The target is an MFS transporter from an unclassified Streptomyces.

Target sequence: MLEEVTYRVAAERVAAFTEAMSSLAVSRRRTGASHWSLYRDAEDEGSWVEVFEVPSWEEHLRQHEGRITGYDADLIQQARELSEQAPAVRHLVPPPV

Starting minibinder sequence: SELERRLAELRDDPGFEREGERYAEYFRRNPVSPRDQALLLLIGEYIPGVRSFVESYLRRKAAQ

This is the structural model for those sequences.
């Protein structure tokens, strides 16, 4: 399953945001994510997206609940606070066979 | 286990050691839940800074 999390980041906060994302990337990989990447929208400079793969939606929820520490939760909250809007989350699965 | 496999893969990540110091800094100033303690023990098998913190924490807790 692919997770996409979109943030709205003001220009003056980009350095703090990319630093927070470097810490969050390690946290996400420790908690079950693979192929973590960060992108900025080429047509919208304030829009940033982290993208990563997790085993499945149900397994991701179970693993995340059992694997995050208070520090990991704080990293997620810091990234949220650096966004001008609540981050938009999408959970993408392959089409049914 | 998959968690142990993930930690072993991350051991050589240059960011993982720096994050170990940040885990330790955070938990010097914030409560350590039973789940946090269990996870920090596991993470500490791979990162000496986290291991040092959790060993010190357990010694202080046992002395109370």
């Amino acid at each position: 399953m692919l997770e996409e999390v979109t943030y709205r980041v003001a220009a003056e906060r980009v350095a703090a945001f990319t630093e927070a994302m470097s810490s969050l990337a390690v946290s996400r990989r420790r908690t079950g994510a693979s192929h973590w990447s960060l992108y900025r929208d080429a047509e919208d400079e304030g829009s940033w997206v982290e993208v990563f793969e997790v085993p499945s939606w149900e397994e991701h929820l179970r693993q995340h609940e059992g694997r995050i520490t208070g520090y990991d939760a704080d990293l997620i909250q810091q990234a949220r606070e650096l966004s001008e809007q609540a981050p938009a989350v999408r959970h993408l699965v392959p089409p049914p066979v | 286990s998959e968690l142990e496999r993930r930690l072993a893969e991350l051991r050589d990540d240059p960011g993982f050691e720096r994050e170990g110091e940040r885990y330790a800094e955070y938990f010097r100033r914030n409560p350590v839940s039973p789940r946090d303690q269990a996870l920090l023990l596991l993470i500490g098998e791979y990162i000496p800074g986290v291991r040092s913190f959790v060993e010190s924490y357990l010694r202080r807790k046992a002395a109370q």

All structures and binding effects described here were computed, and none was measured.

Glu19Lys, in the binder's second helix, sharply decreased predicted affinity relative to the starting design. The glutamate had hydrogen-bonded to target Ser23 and Tyr71 while resting against Ser23 and Val26. With lysine, no reliable bound arrangement emerged. Lysine reverses the charge and cannot accept hydrogen bonds from the two target hydroxyls, which may explain the loss.

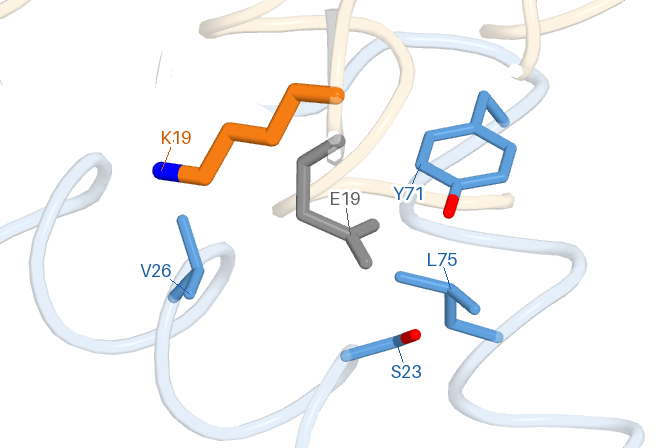
Glu19Lys is overlaid on the earlier pose near target Ser23, Val26 and Tyr71, with the old side chain gray, the new one orange and target residues blue. Throughout, dashed lines are the polar contacts of just the one model drawn; the text goes by what most predictions agree on, which may be fewer bonds.

Arg6Tyr, in the first helix, was predicted to impair binding. The arginine had donated a hydrogen bond to the backbone of target Ala33, whereas the tyrosine only grazed target Arg29 and Arg30. Binder Leu3, Leu7 and Leu10 also lost their respective contacts with target Arg67, Arg30 and Arg29, suggesting that the backbone bond helped seat the whole helix.

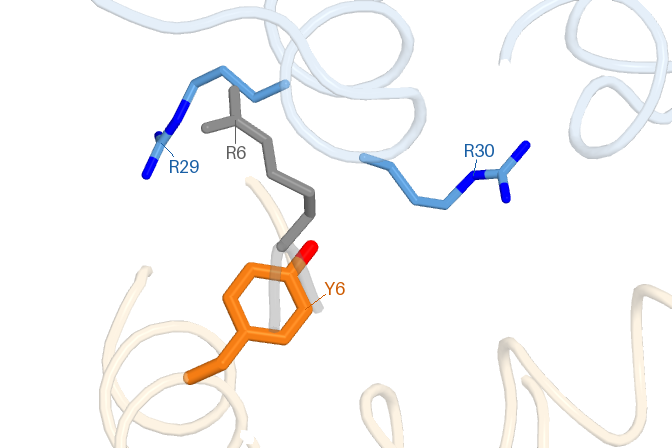
Arg6Tyr is shown beside target Arg29 and Arg30, with the old binder overlaid on the new pose.

Predicted affinity was much lower for Leu7Phe/Arg22Ala. In the first helix, Leu7 had lain against target Arg30. In the second, Arg22 had formed a salt bridge with the target's Glu19, a hydrogen bond to its Ser23 and a contact with its Tyr71. The variant could not be placed with confidence. Alanine cannot replace those polar interactions, and phenylalanine may have crowded the leucine's site, but neither swap was tested alone.

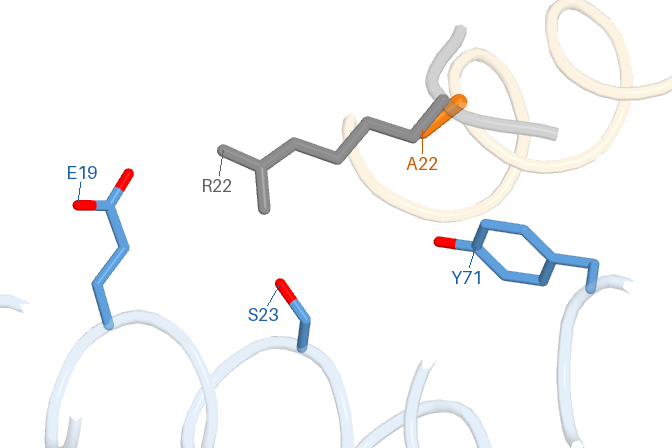
Arg22Ala is shown with target Glu19, Ser23 and Tyr71.

Tyr23Phe, in the second helix, was predicted to be strongly deleterious. The tyrosine had hydrogen-bonded to target Arg30 and Asp72 and sat against target Tyr71 and Asp72. Phenylalanine keeps the ring and lacks only the hydroxyl, yet the variant had no dependable binding mode. The hydroxyl therefore seemed important in the starting design, perhaps because a polar tip suits these charged neighbors better than a bare ring edge.

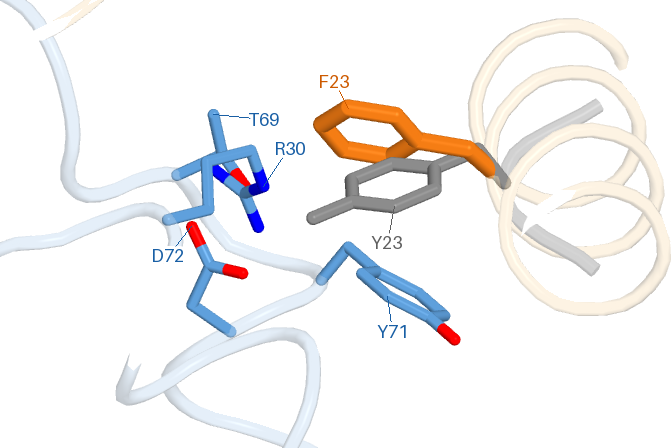
Tyr23Phe is shown among target Arg30, Tyr71 and Asp72.

With Leu10Trp/Ile43Trp, in the first and third helices, predicted affinity decreased greatly. Trp10 kept the leucine's contacts with target Arg29 and Arg30, and Trp43 reached target Arg67 as well as the Arg30 that isoleucine had touched. Binder Phe16 and Tyr23 gained contacts with target Arg29 and Arg30, respectively. However, binder Tyr26 lost its hydrogen bond to the target Gly70 backbone and its contact with target Asp74, and binder Phe27 left Gly70. The added bulk may have shifted the binder, gaining contact in one area at the cost of fit in another.

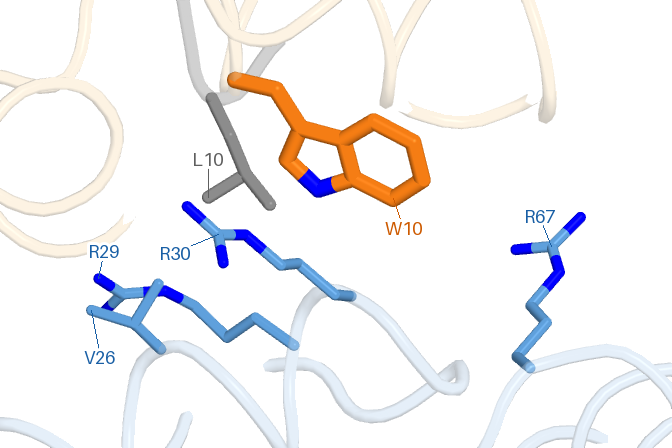
Leu10Trp is shown with target Val26, Arg29, Arg30 and Arg67.

Tyr26Arg/Phe27Gln was predicted to impair binding severely. These adjacent second-helix rings had covered target Gly70 and Tyr71. Binder Tyr26 had also bonded to the Gly70 backbone and touched target Asp74, while binder Phe27 had reached target Thr69. No convincing complex was obtained with the flexible polar replacements. Glycine leaves backbone exposed for a flat ring to cover, so lost packing is a plausible cause, though it cannot be assigned to either swap.

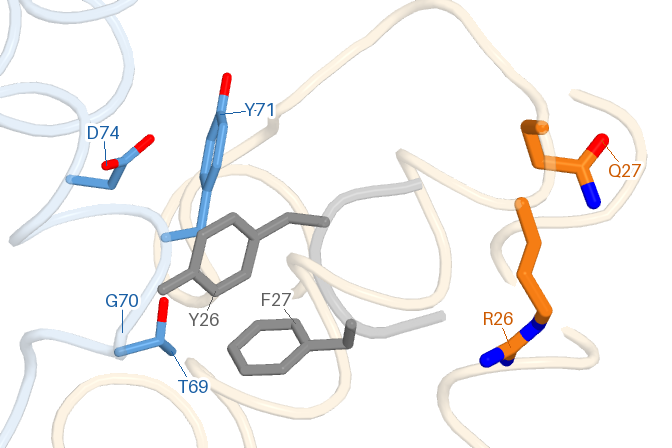
Tyr26Arg/Phe27Gln is overlaid on the earlier pose beside target Thr69, Gly70, Tyr71 and Asp74.

Tyr26Leu/Leu39Glu gave a far lower predicted affinity. Leucine at binder position 26 could not reproduce the tyrosine's hydrogen bond to target Gly70. In the third helix, Leu39 had leaned on target Arg67 and Thr69, and glutamate put a charge in place of that hydrophobic contact. Either change could have been responsible, and the variant's placement was too uncertain to show whether the glutamate paired with the arginine.

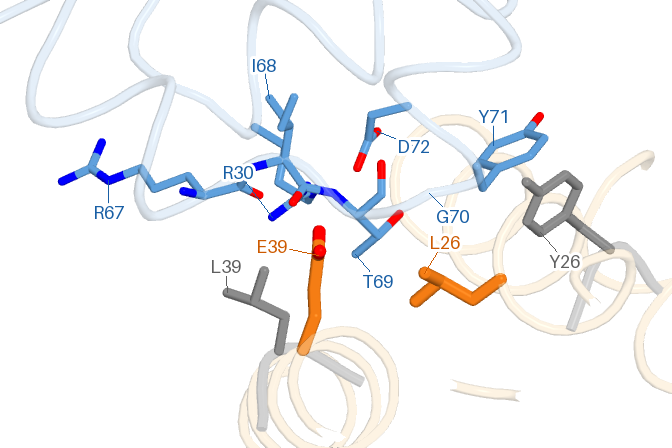
Tyr26Leu/Leu39Glu is overlaid on the earlier pose near target Arg67, Thr69, Gly70 and Tyr71.

For Leu10Ala/Asp13Ser, the predicted effect was highly deleterious. Binder Leu10 had nestled against target Arg29 and Arg30, and Asp13, in the following binder loop, had formed a salt bridge with Arg29. The variant found no well-defined position on the target. An arginine offers both a hydrocarbon stem for packing and a charged tip for pairing, and these swaps together probably weakened both kinds of hold.

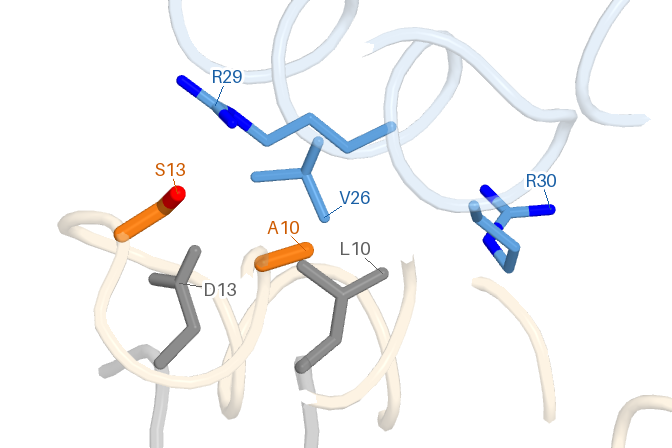
Leu10Ala/Asp13Ser is shown with target Val26, Arg29 and Arg30.

Glu19His in the binder caused a large decrease in predicted affinity. No trustworthy arrangement replaced the glutamate's bonds to target Ser23 and Tyr71. Histidine can form hydrogen bonds, but its mostly neutral ring has a different reach and geometry from a carboxylate, so polarity alone appeared insufficient.

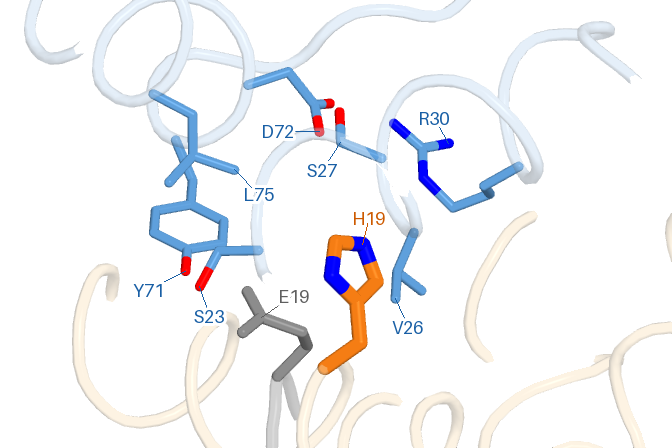
Glu19His is shown near target Ser23, Val26, Arg30 and Tyr71.

Gly15Lys/Arg22Phe was predicted to impair binding heavily. Gly15, in a binder loop, had only brushed target Val26, whereas binder Arg22 had engaged target Glu19, Ser23 and Tyr71. The variant's bound position was unresolved. Phenylalanine can supply neither the arginine's salt bridge nor its hydrogen bond, and replacing glycine may also have strained the loop.

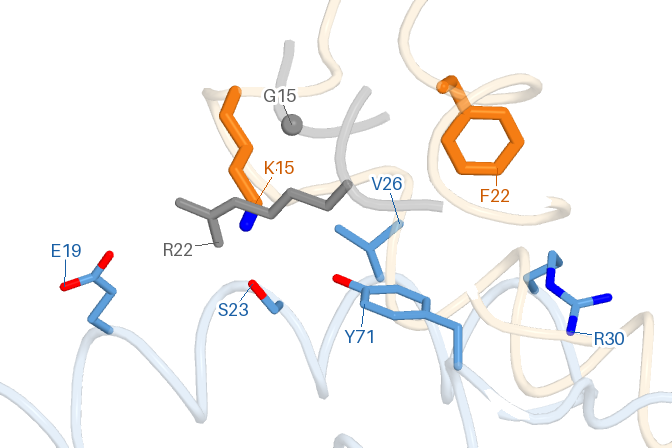
Gly15Lys/Arg22Phe is overlaid on the earlier pose with target Glu19, Ser23, Val26 and Tyr71.

Predicted affinity was far lower with Glu19Leu in the binder. Leucine might have suited target Val26, but it cannot hydrogen-bond to target Ser23 or Tyr71, and no credible complex resulted. Together with the lysine and histidine variants, this pointed to a specific need for the carboxylate.

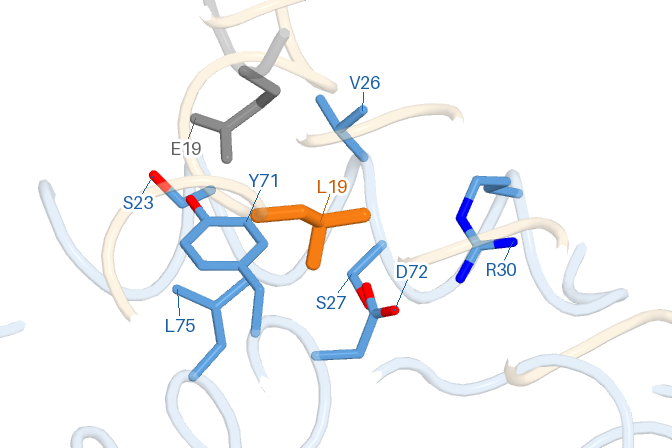
Glu19Leu is overlaid on the earlier pose near target Ser23, Val26, Arg30 and Tyr71.

Leu10Gln/Phe27Met was predicted to be very deleterious. Glutamine introduced a polar amide where leucine had met target Arg29 and Arg30, and methionine put a flexible chain where the ring had met target Thr69, Gly70 and Tyr71. The new contacts could not be established, and the pairing left each swap's share of the loss unknown.

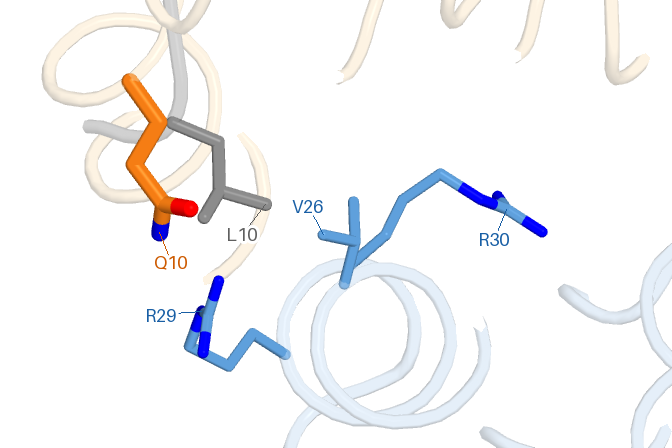
Leu10Gln is overlaid on the earlier pose beside target Val26, Arg29 and Arg30.

Asp13Asn on its own decreased predicted affinity steeply. Asparagine nearly matches aspartate in shape but lacks the charge for a salt bridge with target Arg29, and the variant could not be positioned reliably. This suggested that the charge itself mattered in the binder loop. The starting design remained the running best.

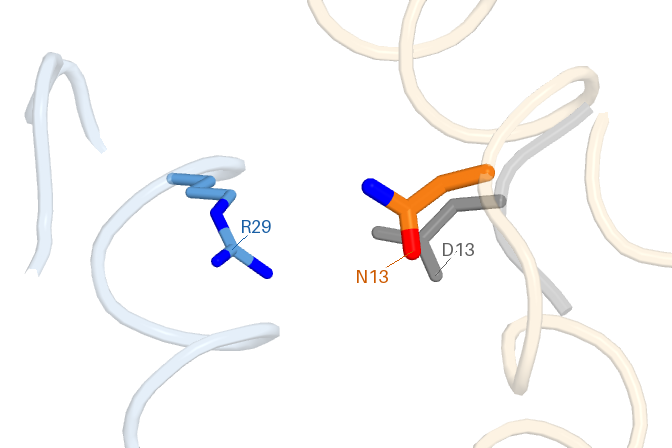
Asp13Asn is shown beside target Arg29.

Glu2Tyr/Leu3Asp, at the start of the first helix, was predicted to improve binding and became the running best. Glu2 had made only marginal contact with target Gln63 and Arg67. The tyrosine hydrogen-bonded to the backbone of target Gly32 and lay against both Gly32 and Arg67. Binder Asp3 kept the leucine's contact with Arg67 and added a salt bridge to it. Either swap, or both, may have secured this end of the helix, and both were carried forward.

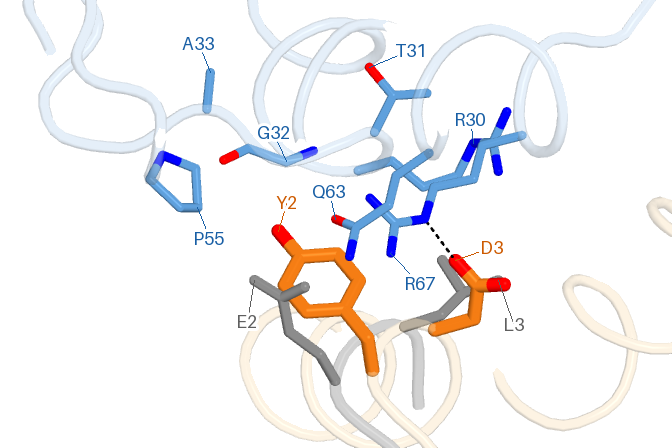
Glu2Tyr/Leu3Asp is shown with target Gly32, Gln63 and Arg67.

Adding Ile43Asp to the new running best was predicted to impair binding greatly, and the swap was dropped. The aspartate still touched target Arg30 and formed salt bridges with it and target Arg67. Meanwhile, binder Leu7 lost contact with Arg30, and binder Phe27 with target Gly70. Stripping water from a carboxylate may have cost more than the salt bridges returned. Along with the earlier tryptophan pair, this was consistent with a preference for a modest hydrophobic side chain here.

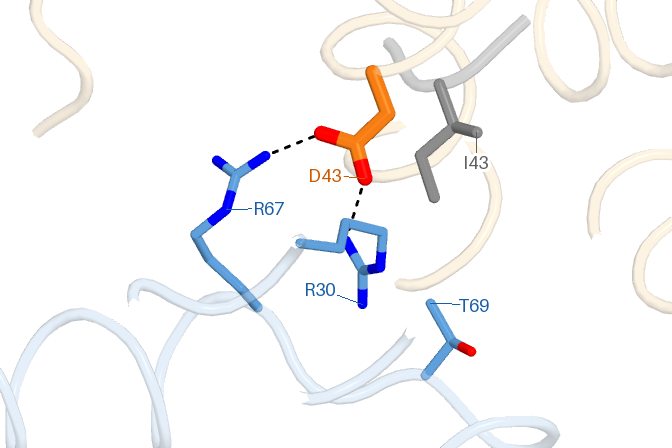
Ile43Asp is shown with target Arg30, Arg67 and Thr69.

Phe27Leu increased predicted affinity and was kept in the running best. The ring had originally rested on target Thr69, Gly70 and Tyr71, but leucine made no persistent target contact. Elsewhere, binder Tyr2 gained a hydrogen bond to target Arg67, and binder Arg6 gained contact with target Gly32. On the other hand, binder Asp3 lost its salt bridge, binder Tyr23 lost its hydrogen bonds to target Arg30 and Asp72, and binder Arg35 came close to the likewise positive Arg30. These contacts do not readily explain the gain, although the smaller side chain may have let the binder settle differently.

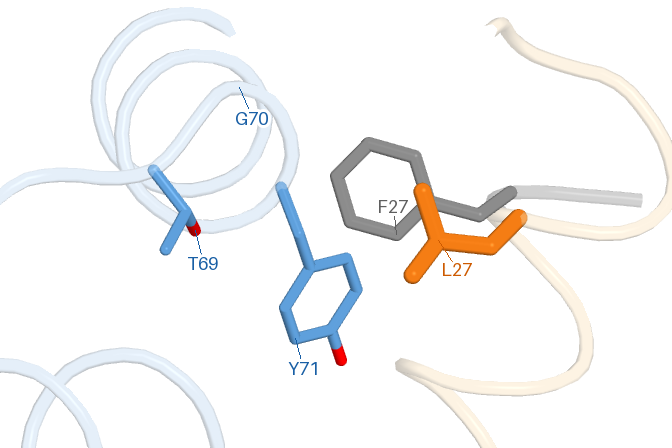
Phe27Leu is shown beside target Thr69, Gly70 and Tyr71.

Tyr2Glu/Asp13Ser had a much lower predicted affinity than the running best and was not kept. Restoring glutamate removed the tyrosine's hydrogen bonds to target Gly32 and Arg67, leaving only a glancing contact with Arg67. Serine replaced the salt bridge to target Arg29 with a hydrogen bond. Binder Asp3 regained its salt bridge to Arg67 and binder Tyr26 bonded to target Asp74, while binder Arg22 lost contact with target Tyr71. The result fitted the earlier losses on neutralizing binder position 13, but did not isolate the role of Tyr2.

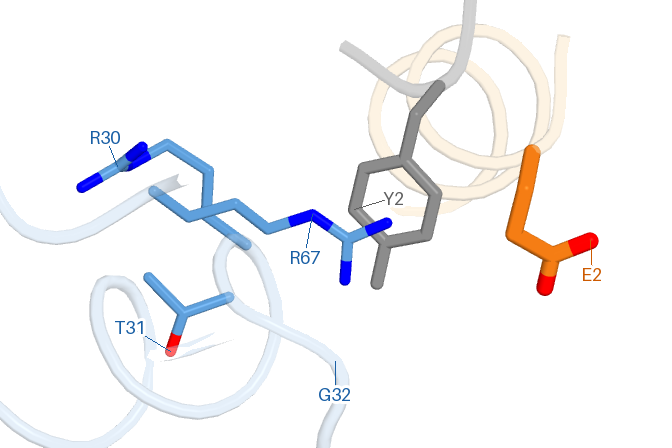
Tyr2Glu is shown with target Arg30, Thr31, Gly32 and Arg67.

The best design overall carried Glu2Tyr/Leu3Asp/Phe27Leu. Its predicted affinity was far higher than that of the starting design, and its interface was modelled with confidence.

Final sequence: SYDERRLAELRDDPGFEREGERYAEYLRRNPVSPRDQALLLLIGEYIPGVRSFVESYLRRKAAQ

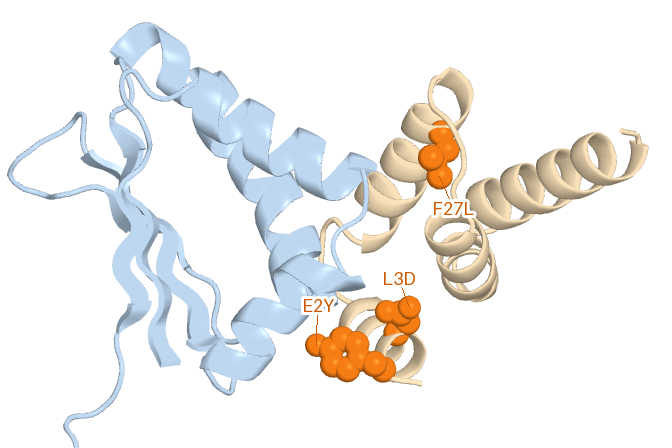
The whole final complex is shown with the target pale blue, the binder pale orange and the Glu2Tyr/Leu3Asp/Phe27Leu side chains as orange spheres.

The predictions favored a binder with precisely placed polar groups. Single swaps supported binder Glu19 as a carboxylate facing target Ser23 and Tyr71, binder Asp13 as a negative partner for target Arg29, and binder Arg6 as a long donor reaching the target backbone at Ala33. They also supported tyrosine at binder position 23, although its original hydrogen bonds were absent from the best design and may not be the whole reason. Evidence from paired swaps, and so less certain, favored binder Tyr2 against target Gly32 and Arg67, binder Arg22 opposite target Glu19, and binder Tyr26 over target Gly70 and Tyr71. The separate value of binder Asp3 remained unknown.

Around the target's arginines, the predictions favored keeping medium-sized aliphatic side chains at binder positions 7, 10, 39 and 43, though only position 43 was changed alone. At binder position 27 they preferred leucine to phenylalanine. The changes to avoid were removing the charge at binder positions 13 or 19 and, more tentatively, putting large rings or acids into those four aliphatic sites, where added contacts and even new salt bridges accompanied lower predicted affinity.